# Tuning an antibody Fv against a CPXCG motif-containing cysteine-rich protein

The starting design was an antibody Fv that sat against the strands and a connecting loop of its target, a CPXCG motif-containing cysteine-rich protein.

Target: MSEPERFVDIACPYCGEWITLALDLTGGDQHYIEDCQVCCKPISVGVQWDEQGEAQVRARGQNDA

Starting design: VH: QVELVQSGAEVKKPGESLKISCKGSGYTFTEYIIGWVRQAPGKGLEWMGEIDVFDSKTEYSPSFQGQVTISADKSISTAYLQWSSLKASDTAMYYCARLLETTGSGMYWGQGTLVTVSS VL: DIALTQPASVSGSPGQSITISCTGTSSDVGRYVYVSWYQQHPGKAPKLMIYENSRRPSGVSNRFSGSKSGNTASLTISGLQAEDEADYYCSSRVRRRNYIVFGGGTKLTVL

Structure prediction before any mutation:
């Protein structure tokens, strides 16, 4: 039974520090902006579900798009 | 049907260069991280480094920083591990793996490439 | 110094349960958030048995379970079978360093 929310750690694309994200497990594929908890810069967060049903979380800088 | 297929075994002498490959298929290669893991004969697993194929960003274990080069060619879905000058201590099995970004877990592994370096 | 410590060996009889531990040794790392477990038979690539502390990949028997409390993760194998005889490694991404560490490995012998 899946949780409605899960916490994951990712590396910030700007400062390289690990930050914690709260994932909404009920929403399917997602794309949103999350400010880095350390350097405060806006991270473009992508969440996709892979062939194993695992959330693939991608964090990129705003100018990388 | 995700697969990682590595290049064949290598027998080399100290001082020679080497580039071994890991070809991914059955998935979108540019969306994942490829990691490289060394296993010396009779020893445990050692993470060497990884490449995020999307932006070509590499990370290396401190033990391997400056010792090897990790790269990828997106057009042929292939990652590489490269030495400019092999040492006898580089004799080992080398694995590639497709990693989960968040956990560093290797969901899929190549079959391994045995590299033997002897004088 | 950043390390994951595992016992060198464990053993059990068919049908029993065994547990392999994996403990972070560095207090400066903070927390090993996500621990993975790999099984490796001789001459074969490692196979992921547990990720994210307790999740099983598709195709992995429910005889394998994982847990984590504080700096110690555990892999439990129930209903031990001969084919479980292998080396087992824990692994984690190291917070703040953006790299991965493996434990030293545990040889499981099935008697």
């Amino acid at each position: 039974m899946s949780e409605p929310e899960r916490f994951v750690d990712i590396a910030c694309p700007y400062c390289g520090e690990w930050i914690t994200l709260a994932l909404d497990l009920t929403g399917g594929d997602q794309h949103y902006i999350e400010d880095c908890q350390v350097c405060c810069k806006p991270i473009s967060v992508g969440v996709q579900w892979d062939e194993q049903g695992e959330a693939q979380v991608r964090a990129r800088g705003q100018n990388d798009a | 049907q995700v697969e990682l297929v590595q290049s064949g075994a290598e027998v080399k002498k100290p001082g020679e260069s080497l580039k071994i490959s890991c070809k991914g298929s059955g998935y979108t290669f540019t969306e994942y991280i490829i990691g490289w893991v060394r296993q010396a004969p009779g020893k445990g697993l050692e993470w060497m480094g990884e490449i995020d194929v999307f932006d070509s960003k590499t990370e290396y274990s401190p033990s391997f920083q400056g010792q090897v080069t990790i790269s990828a060619d997106k057009s042929i879905s292939t990652a590489y591990l490269q030495w400019s000058s092999l040492k006898a201590s580089d004799t080992a099995m080398y694995y590639c793996a497709r990693l989960l970004e968040t956990t560093g877990s290797g969901m899929y592994w190549g079959q391994g490439t045995l590299v033997t370096v002897s004088s | 110094d950043i390390a994951l410590t595992q016992p060198a060996s464990v053993s059990g009889s068919p049908g029993q349960s065994i547990t392999i531990s994996c403990t972070g040794t560095s207090s400066d790392v903070g927390r090993y958030v996500y621990v993975s477990w790999y099984q490796q038979h001789p001459g074969k690539a490692p196979k992921l048995m547990i990720y994210e502390n307790s999740r099983r990949p598709s195709g992995v028997s429910n005889r394998f379970s994982g847990s984590k409390s504080g700096n110690t993760a555990s892999l439990t194998i129930s209903g031990l079978q001969a084919e479980d005889e292998a080396d087992y490694y824990c692994s984690s991404r190291v917070r703040r360093r953006n790299y991965i560490v493996f434990g030293g490995g545990t040889k499981l012998t099935v008697l």

Numbering runs sequentially along each chain, without an antibody scheme. All structures and outcomes here were computed, and none was measured in an assay.

Salt bridges joined VH D52 to target R60, VH R98 to target E51, and VL E52 to target R6. CDR-H3 lay against target Q52, V57 and R58, while CDR-L3 reached target W18. This design served as the first running best.

## 1. VL R95W

The CDR-L3 mutation VL R95W was predicted to weaken binding. Arginine had rested against target W18, but the tryptophan design could not be placed reliably. A rigid, neutral ring may have been a poor substitute for a flexible, positive side chain near target D9. Arginine stayed.

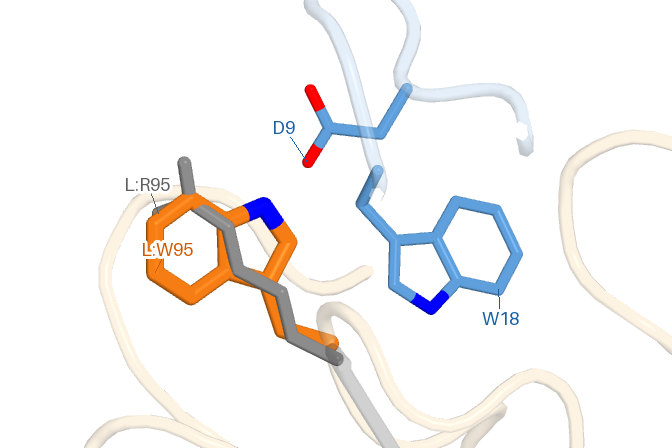
VL R95W overlaid on the earlier pose, with the old side chain gray, the new one orange, and target D9 and W18 blue. The close-ups each come from a single predicted structure, whose polar contacts are dashed; only those that persist from model to model count as bonds in the text.

## 2. VH D52E

With VH D52E in CDR-H2, computed binding went down. Aspartate had formed a salt bridge with target R60, whereas glutamate gave no dependable pose. Since the charge was preserved, the extra length was the likely difficulty. The mutation was dropped.

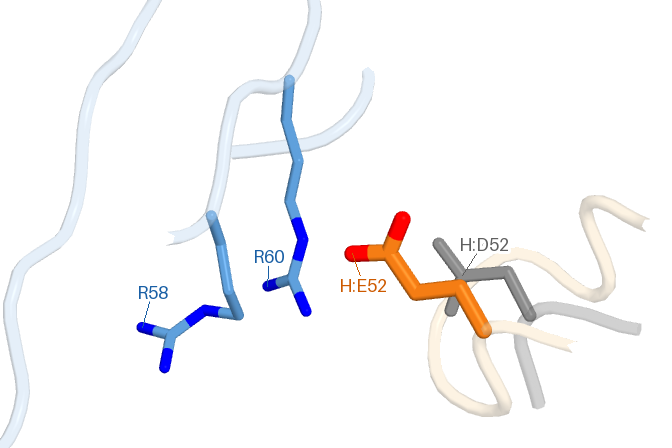
VH D52E beside target R58 and R60.

## 3. VL R55V

The modelled interface deteriorated with VL R55V in CDR-L2. Arginine had sat near target R6, another positive residue, yet removing that apparent repulsion left the binding geometry uncertain. The contacts did not explain this result, and arginine was retained.

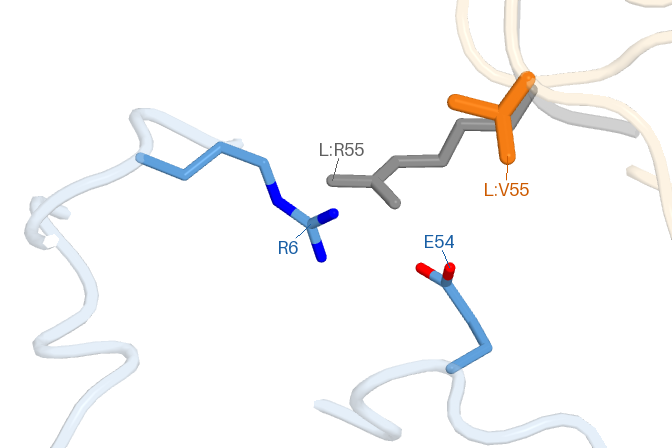
VL R55V laid onto the earlier pose, with target R6 and E54.

## 4. VH E31N

VH E31N in CDR-H1 left computed binding about the same. The backbone hydrogen bond to target R58 survived, as suits a bond that needs no particular side chain. Asparagine also touched target Q48, and VH F54 shifted from target R60 to R58. The running best stood.

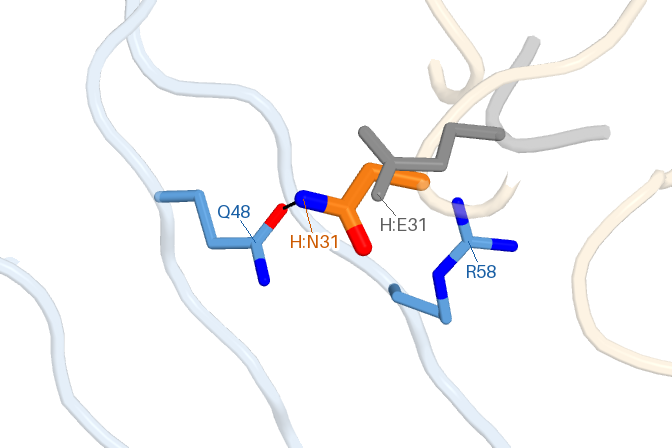
VH E31N with target Q48 and R58.

## 5. VL N98W

In CDR-L3, VL N98W made little difference to predicted binding. Asparagine had lacked a steady partner, while tryptophan spread across target A11, C12, P13 and G16, and VH E31 gained a hydrogen bond to target Q48. A wider footprint was evidently not enough, and the mutation was not kept.

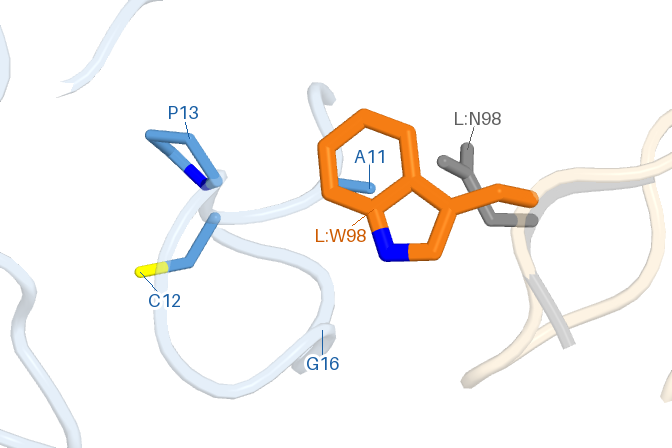
VL N98W with target A11, C12, P13 and G16, the old binder overlaid on the new pose.

## 6. VH D52E and VL Y34A

Combining VH D52E with VL Y34A in CDR-L1 was predicted to impair binding. The aspartate had paired with target R60 and the tyrosine had grazed target F7, V8 and D9, but the new contacts could not be assigned with confidence. Because VH D52E had already fared poorly alone, the alanine's effect remained unclear. Neither was adopted.

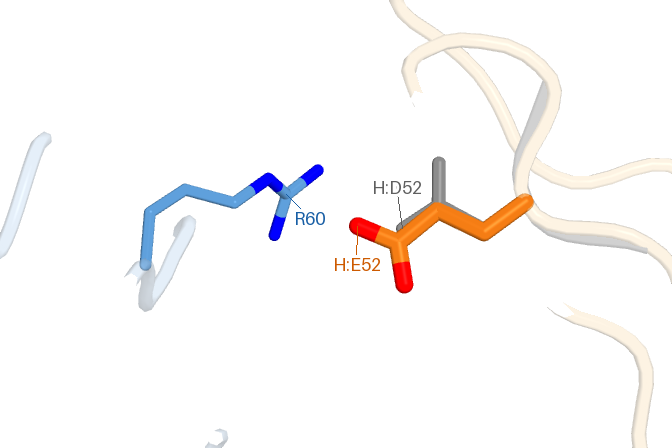
VH D52E superimposed on the earlier pose near target R60.

## 7. VH R98K

Computed binding fell with VH R98K in CDR-H3. Arginine had made a salt bridge with target E51, and the lysine design yielded no trustworthy placement. Lysine kept the charge, so arginine's reach or its broad hydrogen-bonding group probably mattered. The starting design remained the running best.

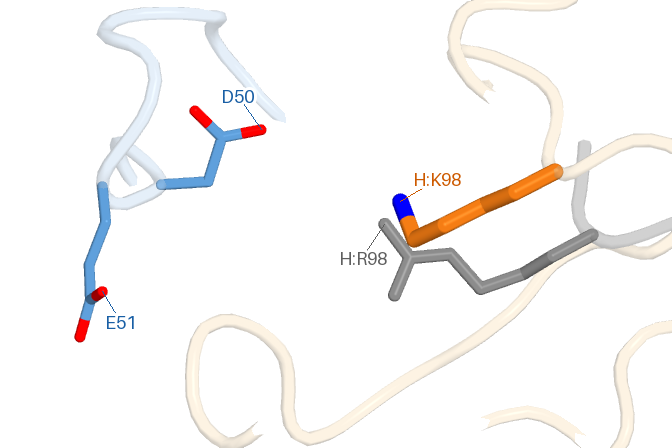
VH R98K near target D50 and E51.

## 8. VL Y51R

The framework mutation VL Y51R left predicted binding essentially level. Tyrosine had leaned on target E54 and hydrogen-bonded to it, while arginine kept only the touch. Placing opposite charges together produced no modelled salt bridge, and the mutation was set aside.

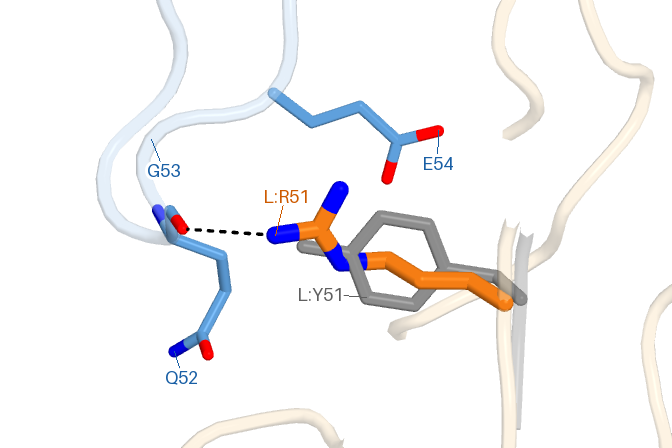
VL Y51R with target Q52, G53 and E54, the old binder laid onto the new pose.

## 9. VH E101T and VL Y51H

With VH E101T in CDR-H3 and VL Y51H in the framework, the modelled interface improved. Glutamate had simply rested against target R58. Threonine instead lay against target Q56, hydrogen-bonded to it through its own backbone, and used its hydroxyl to bond to the backbone of target V57. A short polar side chain can suit the exposed backbone of a strand in this way.

Histidine preserved tyrosine's contacts with target E54. Elsewhere, target D50 gained contact with VH Y32 and a salt bridge with VH R98, while VH D52 lost its bridge to target R60. The contacts pointed toward threonine, but neither mutation was tested alone. Both entered the running best.

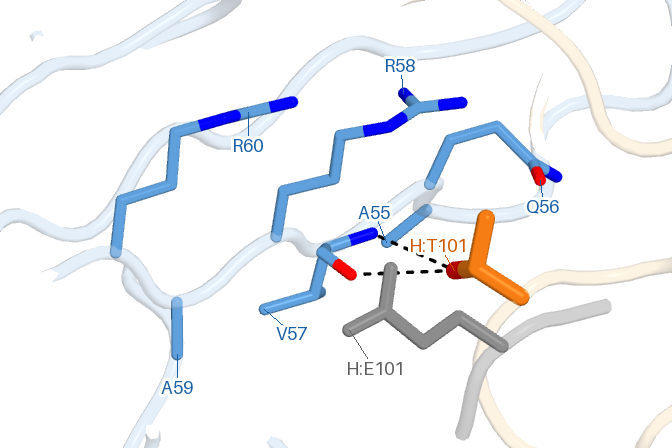
VH E101T alongside target residues A55 through R60.

## 10. VH T102I

VH T102I, next along CDR-H3, was predicted to strengthen binding. Threonine had touched target V8 and V57, whereas isoleucine nestled against target L23, A55 and V57. VL R55 also gained contact with target R6. Exchanging a hydroxyl for more hydrocarbon plausibly suited this nonpolar patch, and the mutation was carried forward.

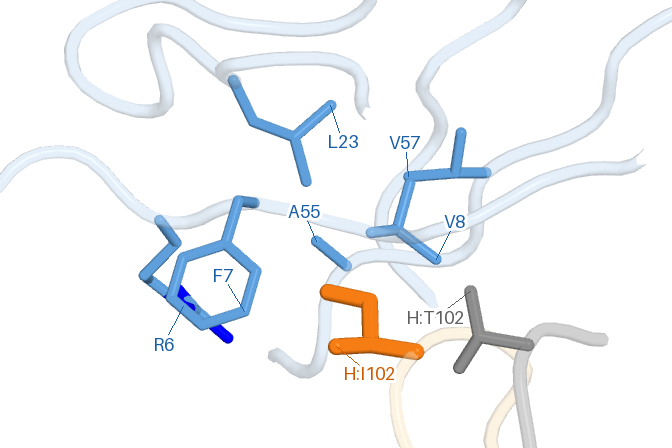
VH T102I among target V8, L23, A55 and V57.

## 11. VH L100G

Computed binding went up with VH L100G in CDR-H3. Leucine had pressed against target E54, while glycine only brushed target E54 and Q56. However, VH T103 now touched and hydrogen-bonded to target E54, and VH F54 reached target R58. Packing was lost between VH V2 and target E51, VH Y108 and target Q52, and VL H51 and target E54.

Glycine may have given the loop the room or flexibility to offer target E54 a polar partner. This design became the running best.

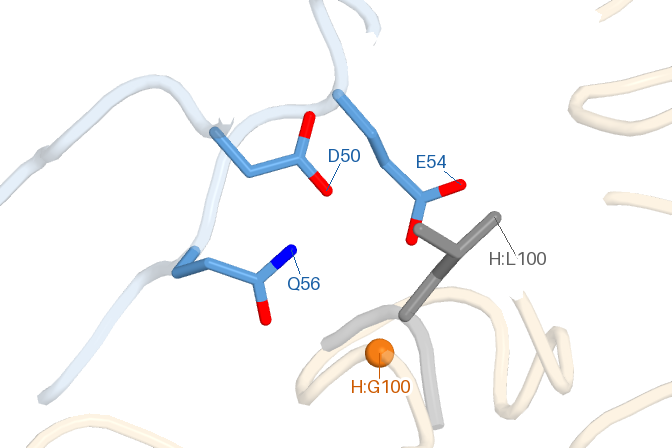
VH L100G with target D50, E54 and Q56.

## 12. VH T101A

The modelled interface deteriorated sharply with VH T101A. Alanine kept both the packing and the backbone hydrogen bond with target Q56, but had no hydroxyl to bond to the backbone of target V57. So large an effect from so small a change suggested that this bond was central. Threonine stayed.

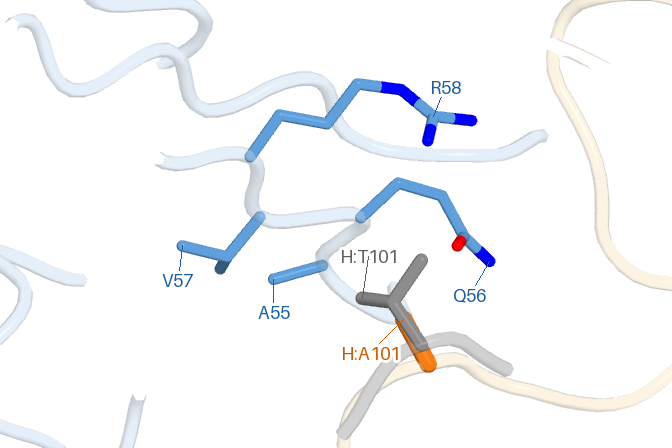
VH T101A beside target A55, Q56, V57 and R58.

## 13. VH E31D

Predicted binding held roughly steady with VH E31D. The shorter acid added a hydrogen bond to target Q48 and retained the backbone bond to target R58. The new bond may merely have replaced one with water, and the running best was unchanged.

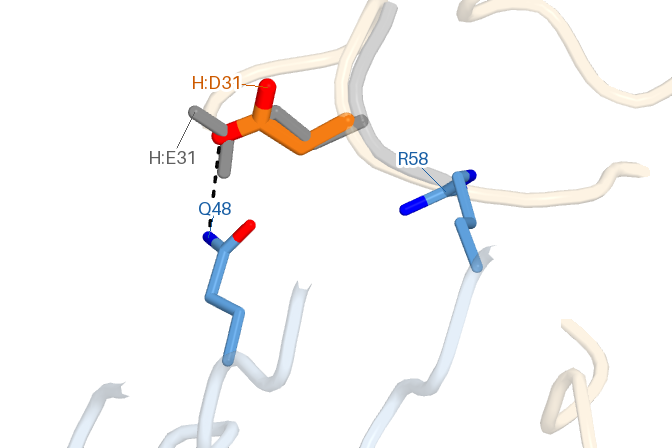
VH E31D near target Q48 and R58.

## 14. VH E31Q

VH E31Q had no clear effect on computed binding and was not kept. Glutamine touched target Q48, and the backbone bond to target R58 again persisted. With both acids and both amides performing alike, this position appeared to contribute mainly through its backbone.

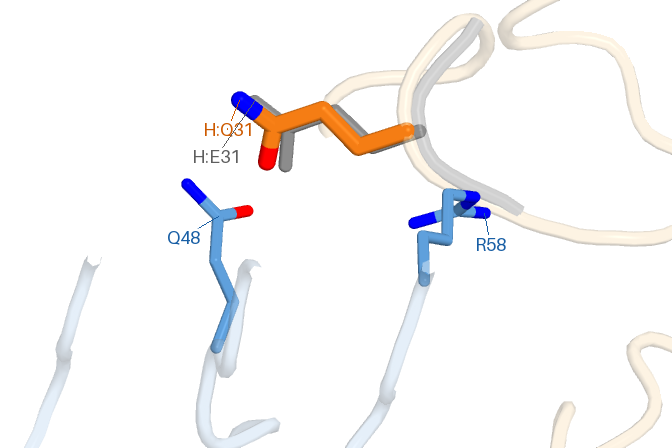
VH E31Q beside target Q48 and R58.

## 15. VH T101D

VH T101D was predicted to impair binding severely. Threonine had engaged target Q56 and the backbone of target V57, but no convincing pose emerged with aspartate. Like alanine and the original glutamate, charged aspartate cannot donate a side-chain hydrogen bond, and burying its charge may have added a penalty. Threonine was retained.

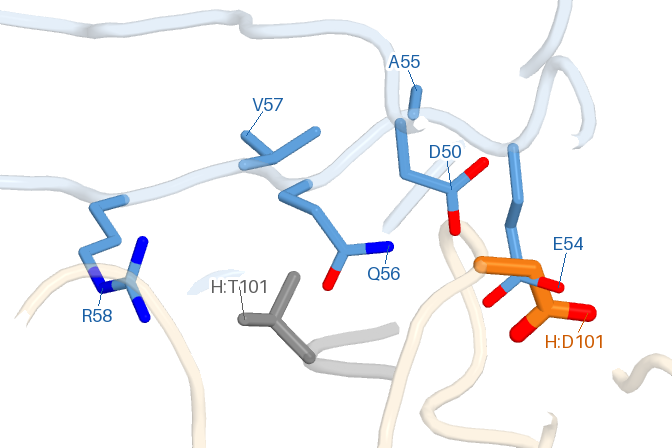
VH T101D overlaid on the earlier pose, with target D50 and E54 through R58.

## The final design and what the target wants

The overall best came from design 11 and carried VH L100G, VH E101T, VH T102I and VL Y51H. Its predicted binding was far better than that of the starting design, although confidence in the modelled interface was moderate.

Final design: VH: QVELVQSGAEVKKPGESLKISCKGSGYTFTEYIIGWVRQAPGKGLEWMGEIDVFDSKTEYSPSFQGQVTISADKSISTAYLQWSSLKASDTAMYYCARLGTITGSGMYWGQGTLVTVSS VL: DIALTQPASVSGSPGQSITISCTGTSSDVGRYVYVSWYQQHPGKAPKLMIHENSRRPSGVSNRFSGSKSGNTASLTISGLQAEDEADYYCSSRVRRRNYIVFGGGTKLTVL

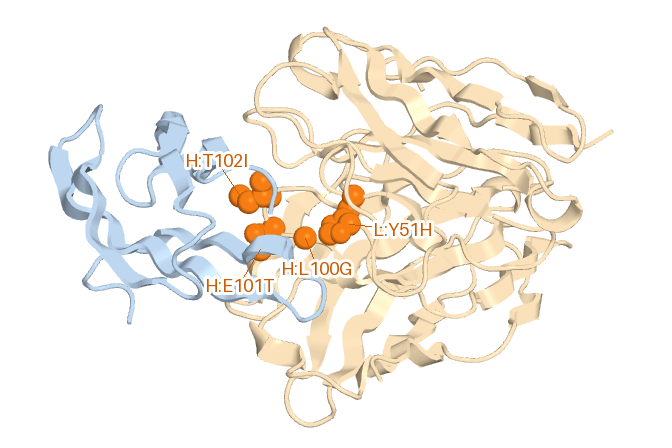
The whole final complex, with the target pale blue, the binder pale orange, and side chains that differ from the start as orange spheres.

The predictions favored a CDR-H3 fitted closely to the target strand from E54 to R58. That meant glycine at VH 100, threonine at VH 101 to bond with the target backbone, and hydrophobic isoleucine at VH 102, which ended up against target V8 and V57. The small polar residues VH T103 and VH S105 joined VL H51 in hydrogen-bonding to target E54.

Around this core, the predictions favored keeping the original charged residues. In the final model, VH R98 paired with target D50 and E51, VH D52 with target R58, VL R95 and VL R96 with target D9, and VL E52 with target R6. Arginine was also preferred to valine at VL 55, where it bonded to the backbone of target Q52 and G53 despite the nearby positive charge.

The predictions argued most strongly against alanine or aspartate at VH 101. They also disfavored tryptophan at VL 95 and even the charge-preserving mutations VH D52E and VH R98K. Extra contacts from VH 31 or VL 98 were tolerated but brought no clear computed gain.